# Fitting a helical minibinder to the strands of a glyoxalase

The surface covered by this 79-residue minibinder was a set of beta strands and adjoining loops on a glyoxalase from Pseudomonadota. It offered a small hydrophobic patch, exposed backbone and scattered charges.

Target sequence: MSIHLRIARPVRDLRHAVAQYKQGLGLEELASFADHAGFDGAMLGFRGADFHLEFTVCRTHPVVPRPTPEDLFVFYVPDDSAWTERCEAMRRAGFKEVEPFNPYWSQQGCTFEDADGYRVVIQRAAWR

Starting binder: PSIAEMRELIQMVRNYIARLKNDRSGKDKDERNLQIEALEHNLDSLERLLRKLENGEALTEDQETFFRNVREKIEKMLQ

Predicted structure:
């Protein structure tokens, strides 16, 4: 039994979002399309993972991103050096480091906000 | 792009979609499915552009860039 997760998010600038997430999280652009029913889109992921992100822009009915501070992706990176390197990559990619709304995430992680206000936590912990 | 160039790209995309659909390996199946979905979206878009050219209409700068991007990607995939 295998379930695959797609997380779809509207963005303001497709190419900027793709570049930022590739550089920060190390995701790869797995596929992209343009002007399909008014949508441009790109799918980002790790090869072989059971999830991917899809960023879109709708040309005909623009969608304004409206994330809350508690709309999170959380990536668990248990190794100290890998966690440090990932956080540095997020900073280099232009994510804004912010204080998490839920203070739980400040104990073992760093919280980052992209250009559209979506948040990512890089958590230094194992997920079993 | 000319009508002939657009028809050629459309055929290349169709051929590559068929190749991906016929791949029976379990390796990279999820990525292959994503590629098929995106290529089918791009194929629909290319077919609309072909009809535009056949009606004597010019493509916009964005549409010409889309054509070139798809051509570059499919040529690399066919190598």
């Amino acid at each position: 039994m295998s379930i695959h997760l797609r997380i779809a998010r509207p963005v303001r600038d497709l190419r900027h979002a793709v570049a930022q997430y590739k550089q920060g999280l190390g995701l790869e652009e797995l596929a992209s399309f343009a002007d399909h029913a008014g949508f441009d889109g790109a799918m980002l992921g790790f090869r072989g993972a059971d999830f991917h992100l899809e960023f879109t822009v709708c040309r005909t009915h623009p969608v304004v991103p409206r994330p809350t501070p508690e709309d999170l992706f959380v990536f668990y990176v248990p190794d100290d050096s890998a966690w440090t390197e990932r956080c540095e990559a997020m900073r280099r990619a232009g994510f804004k480091e912010v204080e998490p709304f839920n203070p739980y995430w400040s104990q073992q992680g760093c919280t980052f906000e992209d250009a559209d206000g979506y948040r990512v936590v890089i958590q230094r912990a194992a997920w079993r | 792009p000319s009508i002939a160039e657009m028809r050629e790209l459309i055929q290349m995309v169709r051929n590559y979609i068929a190749r991906l659909k016929n791949d029976r390996s379990g390796k990279d199946k999820d990525e292959r499915n994503l590629q098929i979905e995106a290529l089918e979206h791009n194929l629909d878009s290319l077919e609309r552009l072909l009809r535009k050219l056949e009606n004597g209409e010019a493509l916009t700068e964005d549409q010409e860039t889309f054509f070139r991007n798809v051509r570059e990607k499919i040529e690399k995939m066919l190598q």

The binder's second helix made most of the contacts. Its L34 rested on target L30, M43 and H52, while its N42, S45 and R48 hydrogen-bonded to the backbone along target S32 to D35. The third helix added F66 against target A34 and K73 against target S32.

All structures and outcomes here were computed, not measured by experiment. Each design was compared with the baseline, meaning the best design up to that point. Residues belong to the binder unless marked as the target's.

## Around target H36 and the outlying charges

With D44Q and F66W in place, predicted binding fell. D44 had rested against target H36 and F66 against target A34, but the mutant could not be placed reliably. Neither mutation could be singled out, and the starting design remained the baseline.

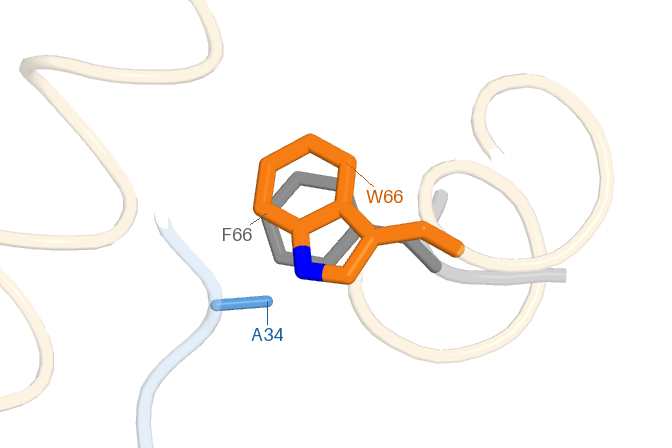
F66W beside target A34, with the old side chain in gray, the new one in orange and the target in blue. Each close-up shows one of several predicted models, with close polar atoms joined by dashes; the text follows the consensus of the predictions, so the two can differ.

The next pair, H41K and D62E, was expected to strengthen the complex greatly, and both were carried forward. K41 still lay against target F33 and H36, though it lost the histidine's hydrogen bond and sat near the like charge of target R6. On the third helix, E62 formed a salt bridge to target R59, where the shorter aspartate had made no steady contact. That extra reach plausibly helped, but the mutations were not separated.

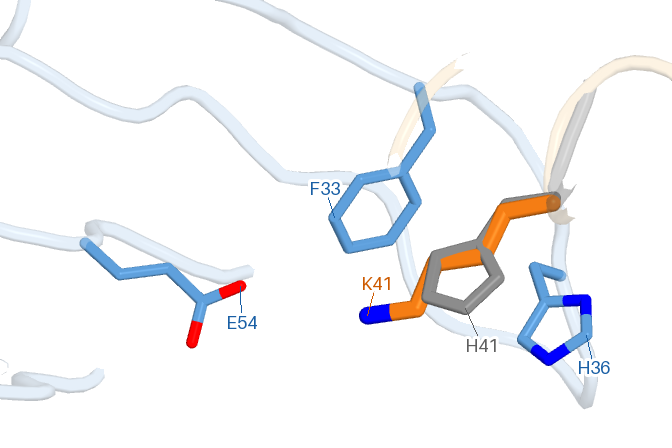
H41K with target F33, H36 and E54.

It seemed that E31K and E62R, added to this baseline, were unfavorable to modelled binding. Both reversed a charge and found new salt bridges, K31 to target E28 and R62 to target D40. However, their former partners, target R47 and R59, now faced positive side chains, and D30 lost its hold on target H4. The new pairings apparently did not cover those costs.

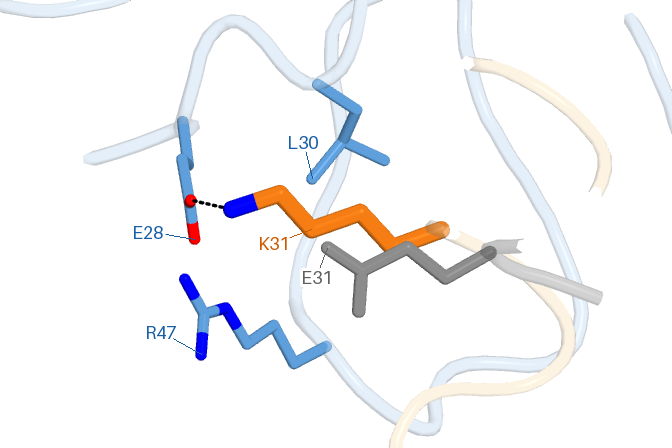
E31K among target E28, L30 and R47.

## The backbone from target S32 to D35

With E37V and N42W, predicted binding dropped sharply, and no reliable bound arrangement emerged. Valine could not reproduce the salt bridge from E37 to target R6, and tryptophan lacked the small amide with which N42 had bonded to the backbone of target S32 and A34. Either loss could have mattered.

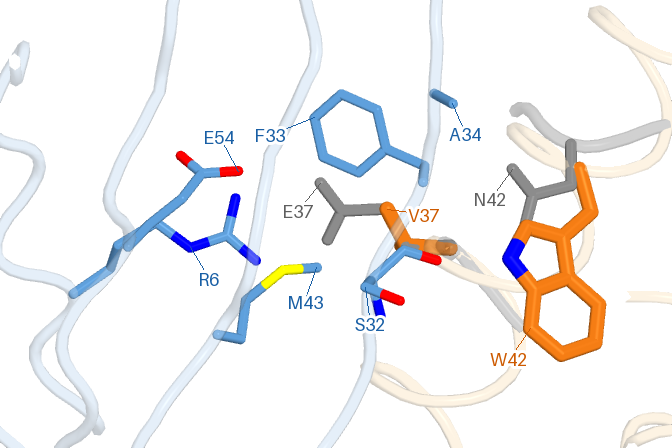
N42W and E37V overlaid on the earlier pose, near target R6, S32, F33 and A34.

N42D with D44M was expected to weaken the complex severely, and its placement was also uncertain. Aspartate is about the size of asparagine but cannot donate a hydrogen bond to a backbone carbonyl. That offered a likely explanation, although replacing D44 beside target H36 may have contributed.

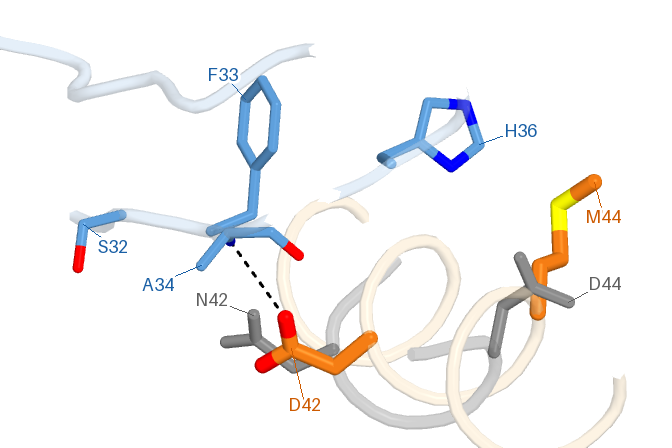
N42D and D44M with target S32, F33, A34 and H36.

N42Y alone appeared highly unfavorable to computed binding. Tyrosine still touched target F33 but lost the backbone hydrogen bonds. Further along the helix, S45 lost its bond to target A34, and R48 lost both its backbone bond and its salt bridge to target D35. The bulky ring probably kept the helix from seating closely along the strand.

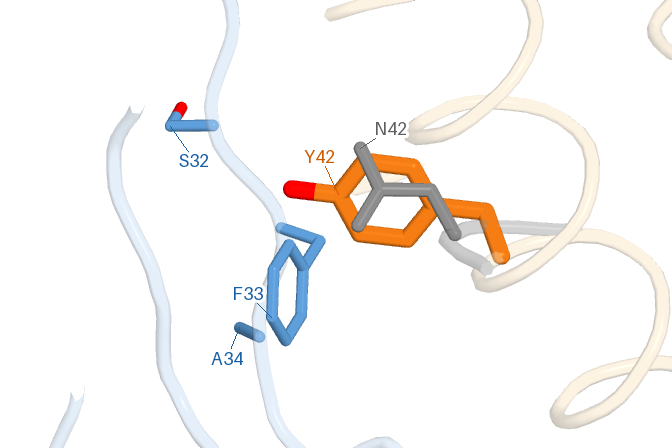
N42Y beside target S32, F33 and A34.

Once D44T and R48Q were in place, predicted binding declined. T44 kept contact with target H36, whereas Q48 only grazed target D35, which arginine had held through both backbone and side chain. The shorter, neutral glutamine was therefore the likelier cause.

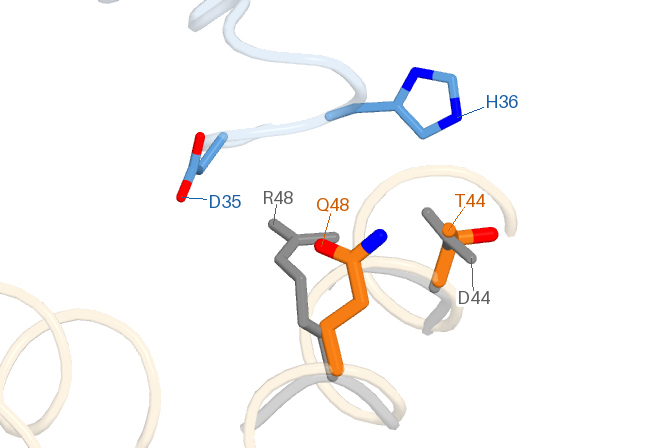
D44T and R48Q with target D35 and H36.

## The rings of target F33 and H36

K41Y together with E62R was expected to weaken the complex. Y41 lay against target F33 and H36 as lysine had, but D44 lost contact with that histidine. R62 again paired with target D40 while putting a positive charge beside target R59, which may have been a poor exchange for the glutamate's salt bridge.

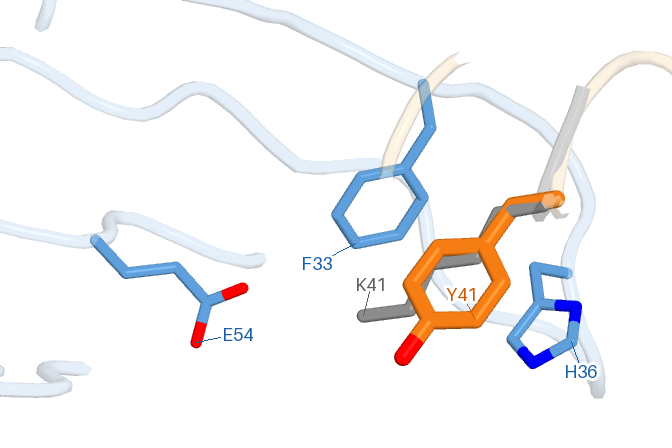
K41Y with target F33, H36 and E54.

It seemed that D30S and K41H were unfavorable to predicted binding, even though H41 regained its hydrogen bond to target H36. S30 kept a hydrogen bond to target H4 and removed a like charge near target D50, but gave up the packing against target H4. These mixed changes did not clearly explain the decline.

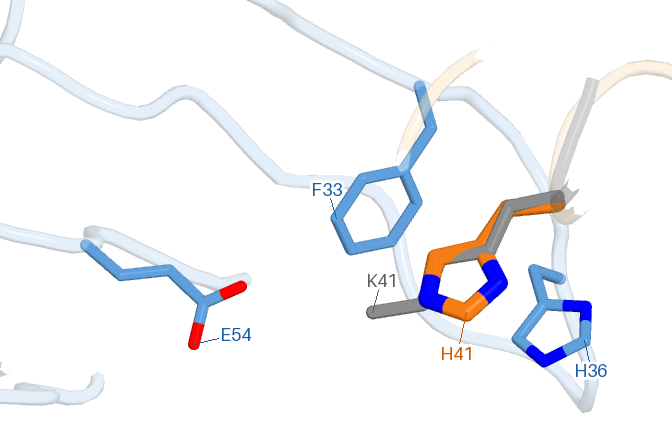
K41H beside target F33, H36 and E54.

## The hydrophobic patch and neighboring target R6

With L34I in place, modelled binding rose, and this design became the baseline. Isoleucine touched the same target residues as leucine: L30, M43 and H52. Its branch lies closer to the backbone and may have fitted the patch more snugly, though the contacts alone did not show why it was preferred.

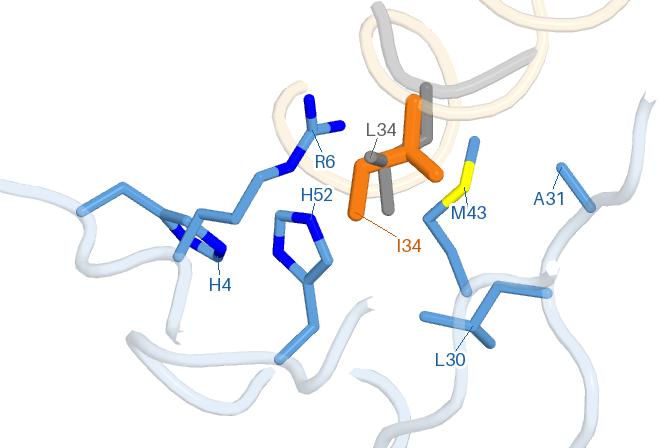
L34I and its surroundings, including target L30, M43 and H52.

Q35F plus E37R was predicted to loosen the complex. F35 only brushed target L30 and A31, as glutamine had, so the ring added little contact. R37 lost the salt bridge to target R6 and found no steady replacement, suggesting that an acid suited this position better.

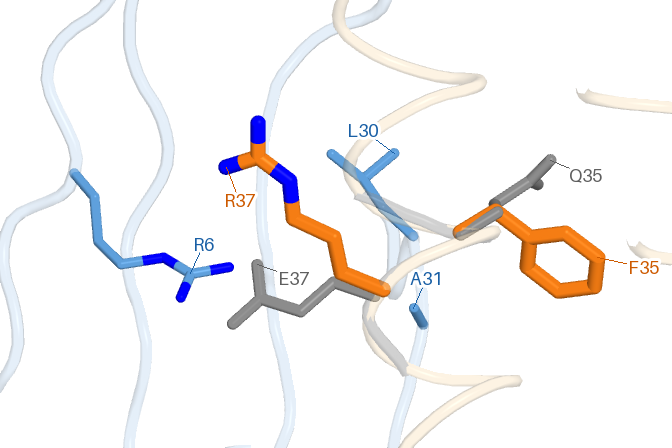
Q35F and E37R with target R6, L30 and A31.

## Target D35, H36 and the R47 loop

D30I and S45T appeared favorable to computed binding, and both were kept. I30 rested on target H4 without the former hydrogen bond, but also without a negative charge near target D50. T45 preserved the backbone bonds to target A34 and D35 while adding a methyl group. Elsewhere, K41 no longer sat close to target R6, and E31 stopped packing against target R47. Reduced repulsion may have helped, but neither mutation was tested alone.

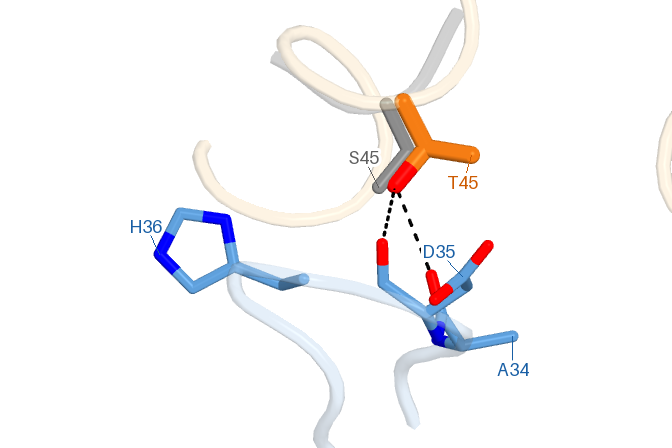
S45T beside target A34, D35 and H36.

With N33P and L49Y added, predicted binding rose again, giving a new baseline. Y49 made a hydrogen bond to target D35, where leucine had made no lasting contact. Position 33 had no steady target contact before or after, yet its neighbors rearranged: D28 took over the salt bridge to target R47 from E31, and I30 shifted from target H4 to target G48. Proline may have reshaped the start of the helix, so the gain could have come from either end.

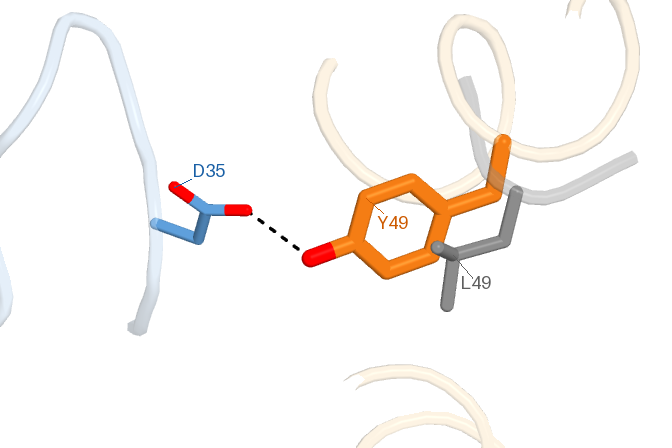
L49Y with target D35.

D28E and Y49A were expected to weaken the complex. Alanine removed the hydrogen bond to target D35, and the binder's E28, in the loop before the second helix, lost the salt bridge to target R47. Keeping the charge did not preserve that pairing, perhaps because side-chain length mattered too.

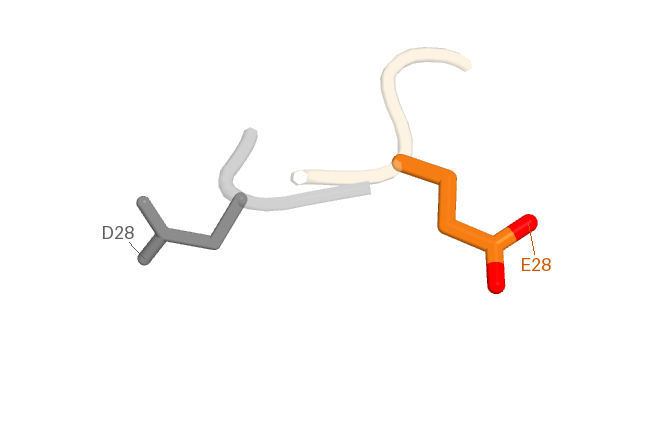
D28E, with the old binder overlaid on the new pose.

D44T on its own seemed inconsequential for predicted binding, so the baseline stayed. Threonine still leaned on target H36 but lacked the hydrogen bond that aspartate made in this baseline. That pointed to R48Q as the source of the earlier paired loss, although the background had since changed.

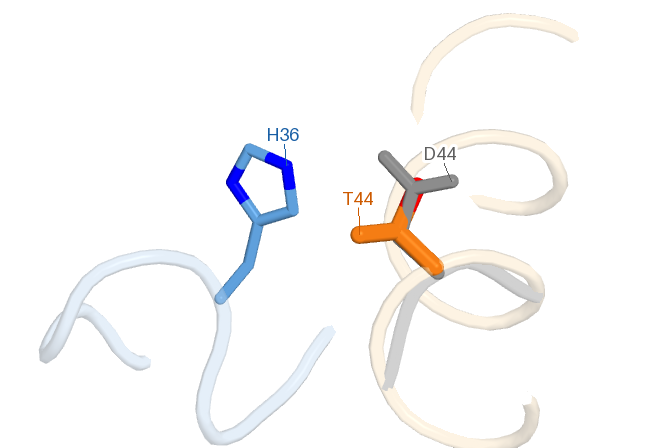
D44T beside target H36.

With K41Y alone, computed binding stayed about level, and lysine was retained. Both the ring and the long lysine chain covered target F33 and H36, suggesting that a positive charge was dispensable here. By inference, E62R had been the more damaging half of their earlier combination.

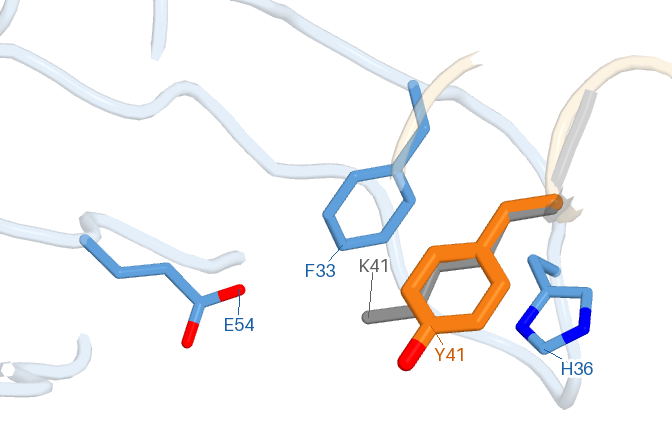
K41Y near target F33, H36 and E54.

## The strand surface around target M43 and S32

I34W with F66G was expected to weaken the complex greatly. W34 kept the hydrophobic patch and also reached target H4, but nearby D28, I30 and E31 lost contacts with target R47, G48 and L30, respectively. G66 gave up the contact with target A34, and glycine also tends to destabilize helices. Both crowding at position 34 and lost support at 66 were plausible causes.

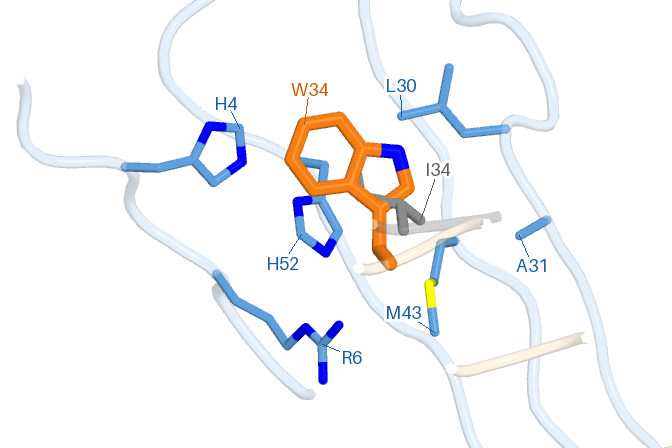
I34W and its surroundings, including target H4, L30, M43 and H52.

It seemed that E37N and A38K were strongly unfavorable to modelled binding, leaving no dependable placement to inspect. Neutral asparagine could not keep the salt bridge to target R6, and lysine may have been too large for the spot where A38 had nestled against target S32.

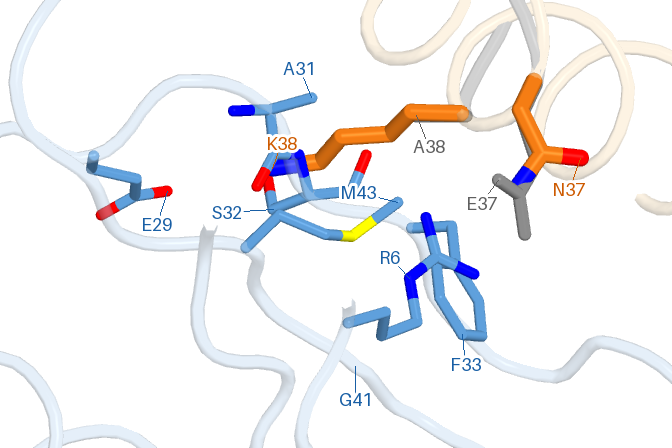
E37N and A38K overlaid on the earlier pose, near target R6, S32 and M43.

## What this surface asked of a binder

The best design carried D30I, N33P, L34I, H41K, S45T, L49Y and D62E. It was predicted to bind far better than the start, with a confidently modelled interface.

Final binder: PSIAEMRELIQMVRNYIARLKNDRSGKDKIERPIQIEALEKNLDTLERYLRKLENGEALTEEQETFFRNVREKIEKMLQ

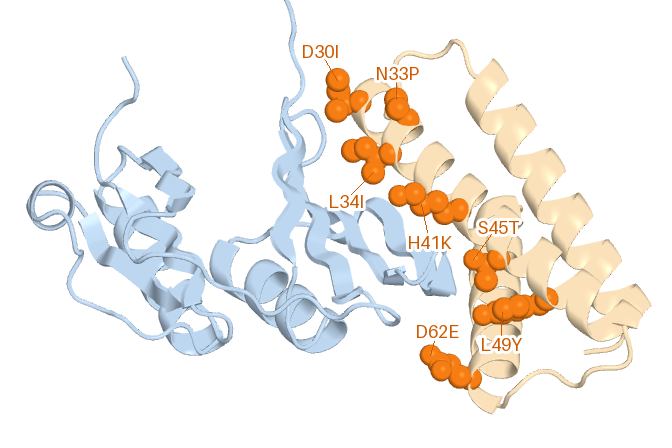
The whole final complex, with the target in pale blue, the binder in pale orange and the side chains that differ from the start as orange spheres.

The predictions favored a helix lying closely along target S32 to D35. That meant asparagine at binder position 42, a small hydroxyl side chain at 45 and arginine at 48 for the backbone bonds, with tyrosine at 49 also reaching target D35. Isoleucine at 34 suited the hydrophobic patch, while either lysine or tyrosine at 41 covered target F33 and H36. Position 44 accepted aspartate or threonine.

Around that core, the favored design placed acids opposite arginines: D28 at target R47, E37 at target R6 and E62 at target R59. The clearest thing to avoid was a bulky replacement for N42. On the less direct evidence of paired mutations, the predictions also argued against disturbing those salt bridges, putting large side chains at 34 or 38, or stripping the ring from F66.